User: The target is a YkuS family protein from Bacillota: MNKRVIIEDSLRNHIKFLKQSGYHIHEVDSLKNTDQLDSFDYDAIVVANSDNIPMDATSFRPGAPIVEASDKTPEEVFNILRGRY
The starting binder is a nanobody: QVQLVESGGGLVQAGGSLRLSCAASGRTDSIALVGWFRQAPGKEREIVGAILWKGGSTYYADSVRGRVTISRDYAQNTVYLQMNSLKPEDTAVYYCAAQRKGIVFNFGPDAPYVYWGQGTQVTVSS

Computed backbone of the complex, before any changes:
């Protein structure tokens, strides 16, 4: 199963861990550029915290999980994304 | 636990506007987001849109995009659904619902909305 994740580029340790774990990572400098998000095929979004979510989130794929990562280790985020939380 | 109460429903002419309210009480600090849903007779319940409780980010379903606005008054623990350009097809019971803070969330209709209001009827006359 290909697992594709949009993730804020500030989350360097999380990105490294997820890439090493076999995830396909789309790094973004801002989730607020929603045209760019529409061009990606993704299964989940990892954000530092919910304050970084754009005021209009309608372009987000409904049903895609959103994970706040700032208070979680890379391993914790990995376990959440694979359903082991 | 959280209690949700909808108000503001009623009869309105096609082309008109209506604002629904969803008053939250109880452990409102445990709310992650609030969704508005509607159910017409004989149809499945469908999402209208949702709003993040703290940050205020909004999501709208395609069927209503451009005609509705969801907003939040944090001081009053109330979420609003402003509906404009109403059509007879918008006739339904409207529900607000809340997701509890947790490990993940999403804006979609299949997310775990665990608190539900009792609903308010909106009837749009032709």
């Amino acid at each position: 199963m290909n697992k594709r994740v949009i993730i804020e580029d500030s989350l360097r340790n999380h990105i490294k861990f997820l890439k090493q774990s076999g995830y396909h990572i789309h790094e973004v400098d801002s989730l607020k550029n929603t045209d760019q998000l529409d061009s990606f095929d993704y299964d989940a979004i990892v954000v530092a915290n919910s304050d970084n979510i754009p005021m209009d989130a309608t372009s987000f794929r409904p049903g895609a999980p959103i994970v706040e990562a700032s208070d979680k280790t890379p391993e914790e985020v990995f376990n959440i994304l694979r359903g082991r939380y | 636990q959280v209690q949700l109460v909808e108000s503001g429903g009623g009869l309105v002419q096609a082309g008109g506007s209506l604002r629904l309210s969803c008053a939250a009480s109880g452990r409102t600090d445990s709310i992650a987001l609030v969704g508005w849903f509607r159910q017409a007779p004989g149809k499945e319940r469908e999402i209208v849109g949702a709003i993040l409780w703290k940050g205020g980010s909004t999501y709208y379903a395609d069927s209503v995009r451009g005609r509705v606005t969801i907003s939040r008054d944090y001081a009053q623990n109330t979420v609003y659904l402003q509906m404009n350009s109403l059509k007879p097809e918008d006739t339904a019971v409207y529900y607000c619902a809340a997701q509890r803070k947790g490990i993940v969330f999403n804006f979609g209709p299949d997310a775990p909305y665990v608190y539900w209001g009792q609903g308010t009827q909106v009837t749009v006359s032709s």
How does it sit?

Reply: Every structure and binding outcome here is computed rather than measured, and numbering runs sequentially along each chain.

In CDR2, binder S57 and T58 hydrogen-bond to the backbone of a target loop, at I53, P54, M55 and A57. Binder Y59 and framework residues Y60 and R65 meet the target's own T58. In CDR3, F105 and F107 flank the target's strand residue I66, while I103 reaches target I80 and Y85.

User: The first candidate is G55T with T58P. Binder G55 grazes target M55, and binder T58 hydrogen-bonds to the backbone of M55 and A57. Does it bind more tightly or more loosely?

Reply: More loosely, by prediction, and no reliable pose emerges. Proline lacks an amide hydrogen, so it probably disrupts the backbone pairing.

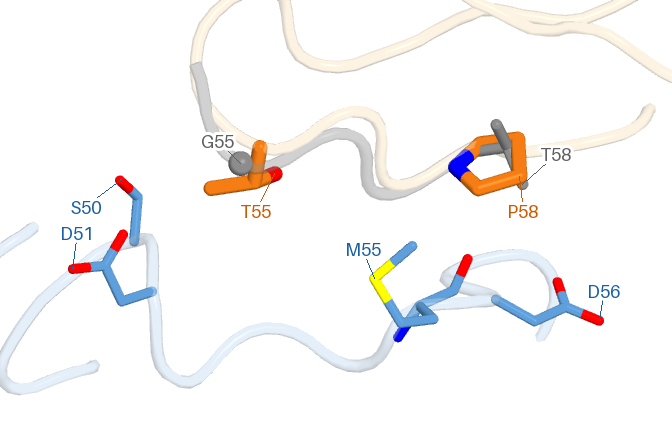
T58P and G55T beside target S50, D51, M55 and D56, with old side chains gray, new ones orange and target residues blue. Throughout, dashed lines are the polar contacts of just the one model drawn; the description keeps to bonds found in a majority of the models.

User: How would G56P with G108D change engagement? Binder G56 brushes target M55, and G108 brushes P62 and G63.

Reply: It sharply weakens predicted engagement, leaving the pose uncertain. Either glycine may supply a backbone shape or close fit that its replacement cannot.

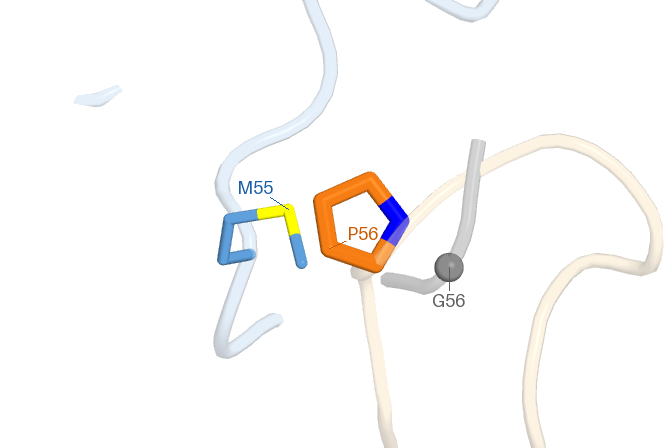
G56P near target M55, overlaid on the earlier design's pose.

User: Give a verdict on I103M with F107N. I103 contacts target I80 and Y85, and F107 lies against A57, F60 and I66.

Reply: Much looser in the prediction, with no dependable placement. A small polar asparagine would cover that hydrophobic patch poorly, though I103M may contribute.

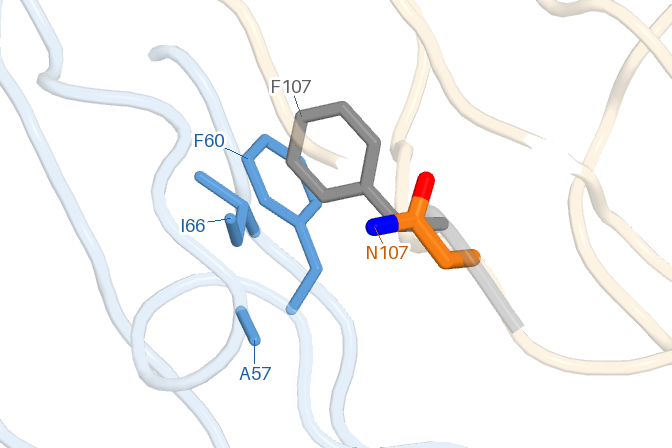
F107N with target A57, F60 and I66.

User: Is L52D with I103L tighter or looser? L52 skims target S50 and I53, and I103 rests on I80 and Y85.

Reply: Far looser, as modelled, and the pose is unresolved. I103L is conservative, so the likelier cause is a charge placed beside nonpolar I53.

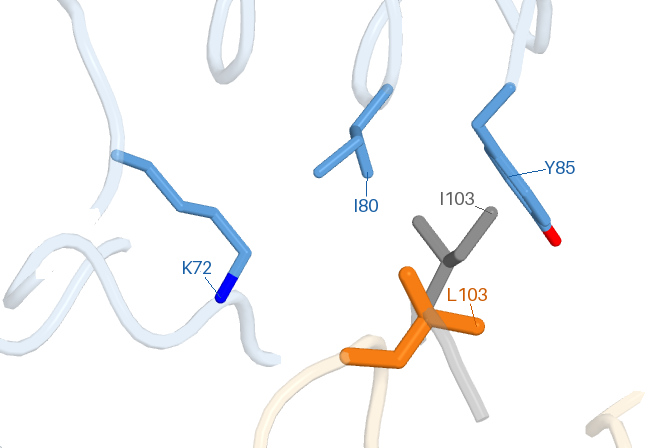
I103L among target K72, I80 and Y85.

User: What do G56S and F105Q do to engagement? G56 grazes target M55. F105 contacts I53 and I66 and pairs with the I66 backbone.

Reply: They greatly weaken it in the model, which finds no convincing pose. Glutamine could keep the backbone bond but probably cannot replace a ring against two isoleucines. Losing G56 may also matter.

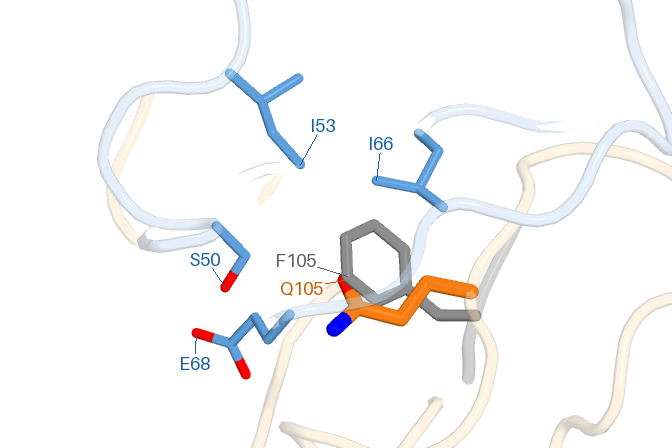
F105Q with target S50, I53, I66 and E68.

User: Your verdict on G55T with V104L? G55 brushes target M55, and V104 lightly touches P65, I66, V67, I80 and Y85.

Reply: Predicted tighter, making this the best design so far. T55 now meets target S50 and L104 meets P65, so either may add useful packing. Since G55T is tolerated here, T58P looks like the cause of the first candidate's loss.

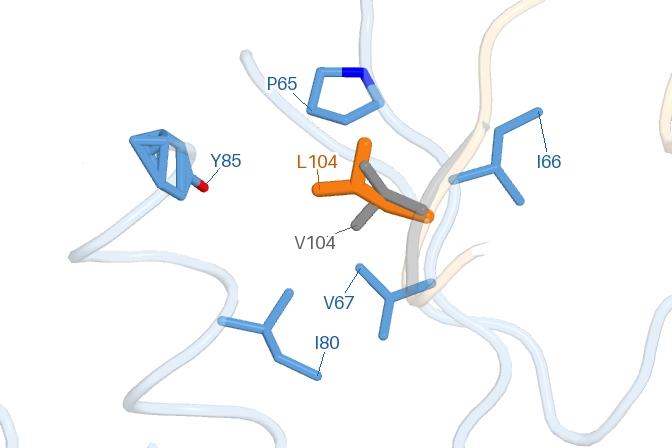
V104L with target P65, I66, V67, I80 and Y85.

User: On that design, I103 contacts target I80 and L104 contacts P65. Do I103N and L104S bind more tightly or more loosely?

Reply: More tightly, the model says, and both carry forward. N103 reaches I80 and Y85, while S104 only skims its neighbors. The contacts do not readily explain the gain, but neither position seems to require a hydrophobic side chain.

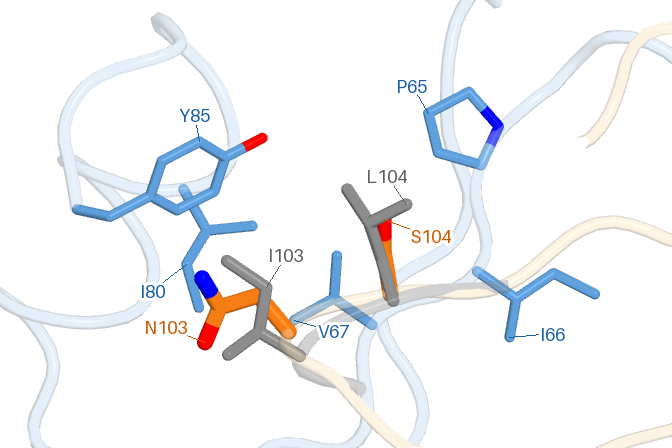
I103N and L104S with target P65, I66, V67, I80 and Y85.

User: How would T55S with G108V affect engagement? T55 rests on target S50, and G108 now shares a backbone hydrogen bond with P62.

Reply: Computed engagement falls steeply, and no trustworthy pose remains. T55S removes just a methyl group, so suspicion falls on branched valine crowding the close approach to P62.

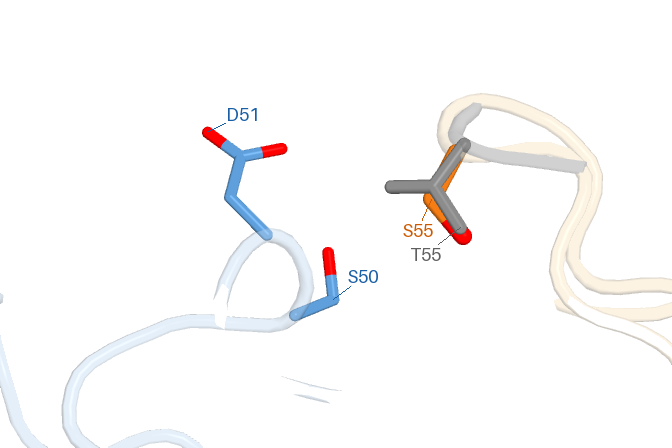
T55S near target S50 and D51, overlaid on the earlier design's pose.

User: Tighter, looser or the same for L52D with F107G? L52 now sits against target I53, and F107 covers A57, F60 and I66.

Reply: Far looser by prediction, without a credible pose. Both mutations remove hydrophobic packing, and either could be responsible.

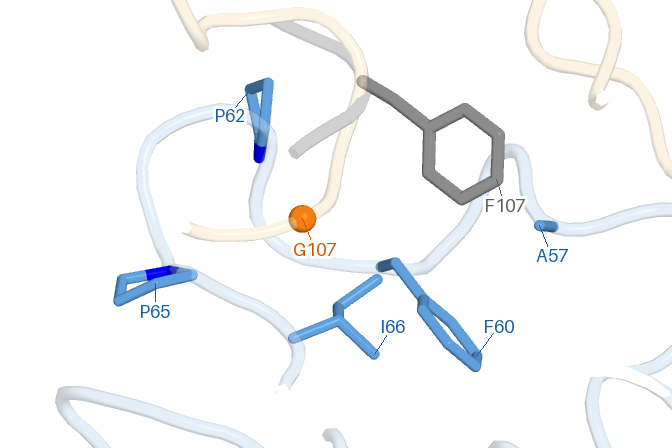
F107G with target A57, F60, P62, P65 and I66, overlaid on the earlier design's pose.

User: Does N106E with F107L bind more tightly than the best design so far? N106 touches target G63, and F107 spans A57, F60 and I66.

Reply: It is predicted to bind much more loosely. E106 contacts P65 and forms a salt bridge with target R84. L107 keeps F60 and I66 but misses A57, and binder N103 loses Y85. Leucine may be too small for this patch, and the salt bridge does not rescue the pair.

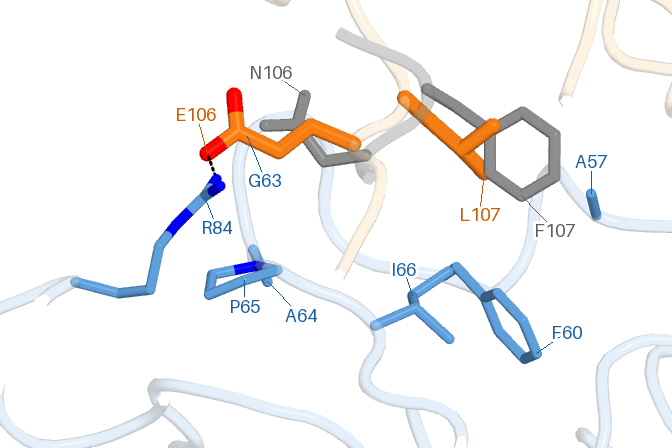
F107L and N106E with target A57, F60, G63, A64, P65, I66 and R84.

User: What about engagement with T58A and N106V? Binder T58 bonds to the backbone of target M55 and A57, and N106 touches G63.

Reply: Modelled engagement is about unchanged, so neither is kept. A58 retains both backbone-to-backbone bonds but loses the additional bond to M55. V106 contacts G63, A64 and P65. Binder F107 gains a backbone bond to G63, while L52 loses I53. The threonine hydroxyl seems dispensable, although gains and losses could be cancelling.

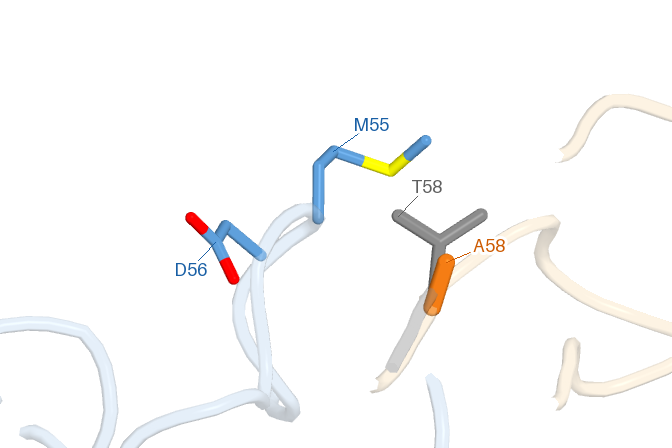
T58A beside target M55 and D56.

User: A verdict on L52N with F105R? L52 contacts target I53, while F105 contacts I53 and I66 and bonds to the I66 backbone.

Reply: Much looser in the computation, with no settled pose. Polar and charged groups replace both nonpolar side chains against I53, which probably suits that surface badly.

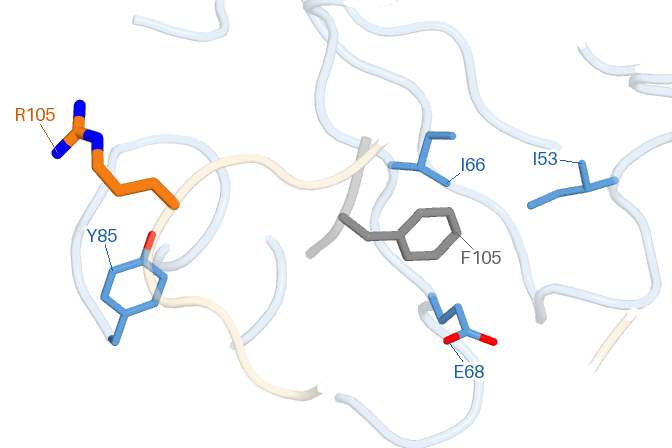
F105R with target I53, I66, E68 and Y85, overlaid on the earlier design's pose.

User: Do S57R and G108A tighten or loosen binding? S57 hydrogen-bonds to the backbone of target I53 and P54 and touches M55. G108 bonds to P62.

Reply: They loosen predicted binding greatly. R57 touches the same three residues without the hydrogen bonds. Binder T58 loses its bonds to M55, and Y60 loses its bond to target T58. A108 keeps its P62 bond and packs there, and F107 gains a backbone bond to P62. With the losses concentrated around CDR2, bulky arginine is the likelier cause.

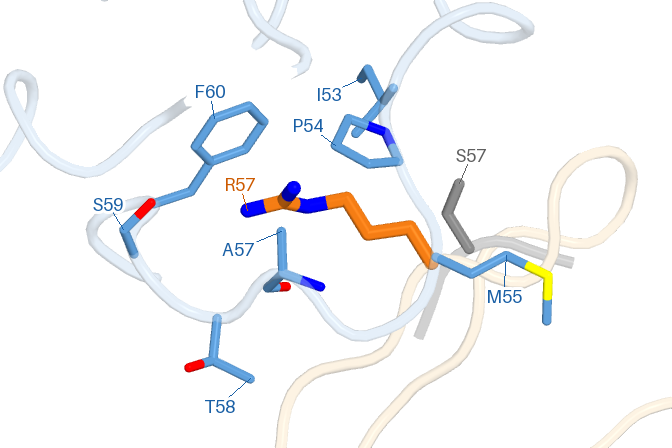
S57R with target I53, P54, M55, A57, T58, S59 and F60.

User: How do N103W and N106H change engagement? N103 contacts target I80 and Y85, and N106 contacts G63.

Reply: They leave it roughly unchanged in the prediction and are not adopted. W103 adds target K72 and H106 adds A64. Both positions apparently have room for rings, but the extra contact brings no net benefit.

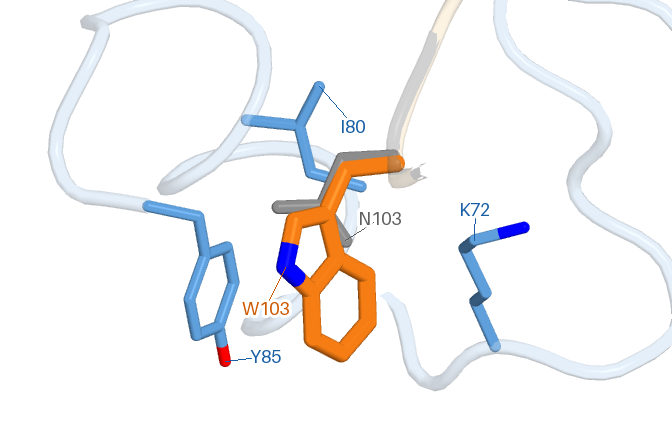
N103W with target K72, I80 and Y85.

User: Give a verdict on Y59R with N106G. Y59 lies against target T58 and P62, and N106 against G63.

Reply: Predicted far looser, with no reliable pose. Arginine may be a poor substitute for a flat ring against proline, or glycine may make CDR3 too flexible.

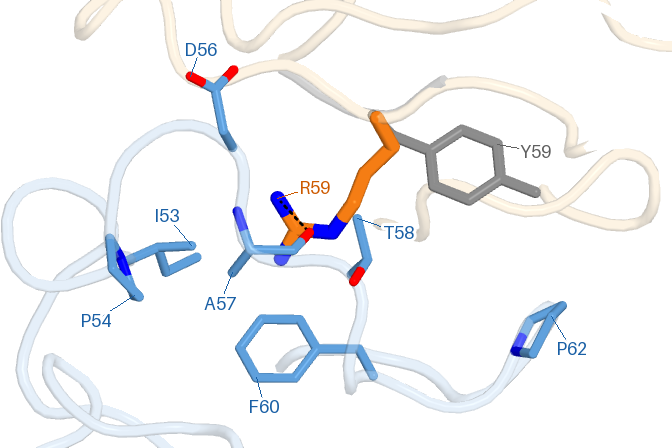
Y59R with target I53, P54, D56, A57, T58, F60 and P62.

User: Is T58I with N106K tighter or looser? Binder T58 pairs with the backbone of target M55 and A57, and N106 touches G63.

Reply: Tighter, according to the model, so this becomes the best design so far. I58 keeps both backbone-to-backbone bonds, and K106 contacts P65 as well as G63. Isoleucine's branched shape suits an extended backbone, and lysine's long chain can lie against proline. Either may help, though V106 also reaches P65 without a net gain.

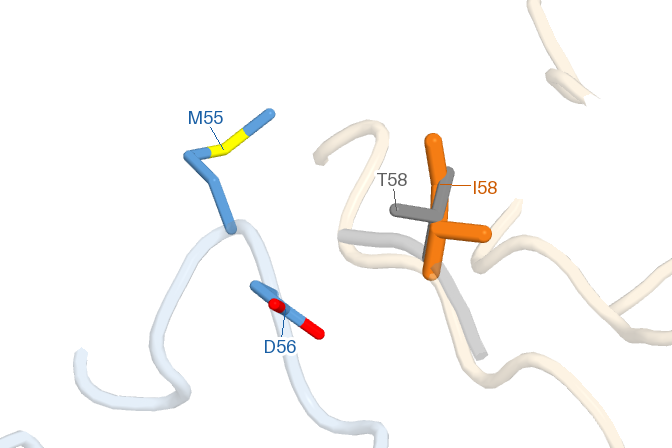
T58I beside target M55 and D56.

User: How would K54M with F105I change engagement? K54 grazes target S50 and D51. F105 contacts I53 and I66 and bonds to the I66 backbone.

Reply: It weakens predicted engagement. M54 makes no lasting contact. I105 keeps the backbone bond but loses the packing on both isoleucines, and binder F107 loses F60. Hydrophobicity alone seems insufficient at 105, though removing the lysine near acidic D51 may also cost something.

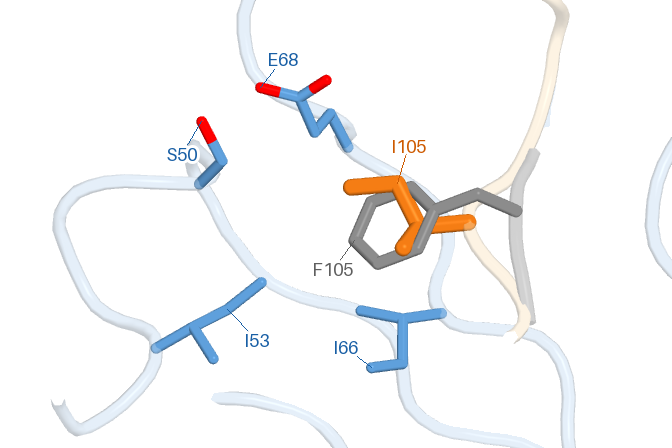
F105I with target S50, I53, I66 and E68.

User: Which design is best overall?

Reply: The candidate that adds T58I and N106K: QVQLVESGGGLVQAGGSLRLSCAASGRTDSIALVGWFRQAPGKEREIVGAILWKTGSIYYADSVRGRVTISRDYAQNTVYLQMNSLKPEDTAVYYCAAQRKGNSFKFGPDAPYVYWGQGTQVTVSS

It differs from the start by G55T, T58I, I103N, V104S and N106K. Its predicted binding is far stronger, and its interface is modelled with confidence.

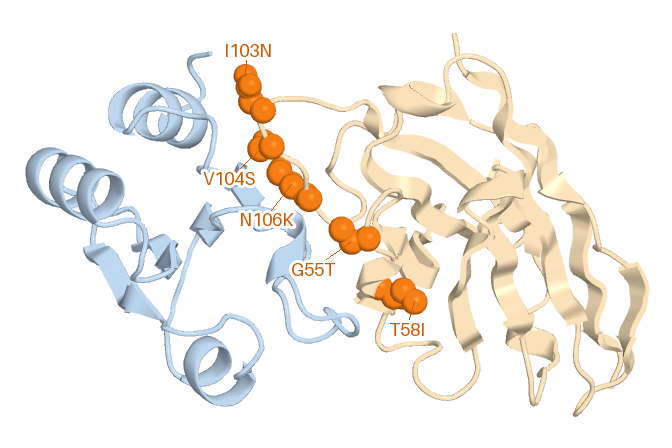
The whole final complex, with the target pale blue, the binder pale orange and side chains that differ from the start as orange spheres.

User: What does this target want from a binder?

Reply: The predictions favor phenylalanines at binder 105 and 107, covering target I53, A57, F60 and I66. They also favor backbone pairing, from binder 58 to target M55 and A57, from 105 to I66, and from G108 to P62. Small, hydrogen-bonding S57, aromatic Y59 and nonpolar L52 complete the interface.

There is more freedom at 55, 58, 103, 104 and 106, where the preferred combination is threonine, isoleucine, asparagine, serine and lysine. Because the mutations come in pairs, individual effects remain inferences. The predictions argue against proline at 58, arginine at 57 or 59, polar residues at 52, replacing G56 or G108, and giving up either phenylalanine.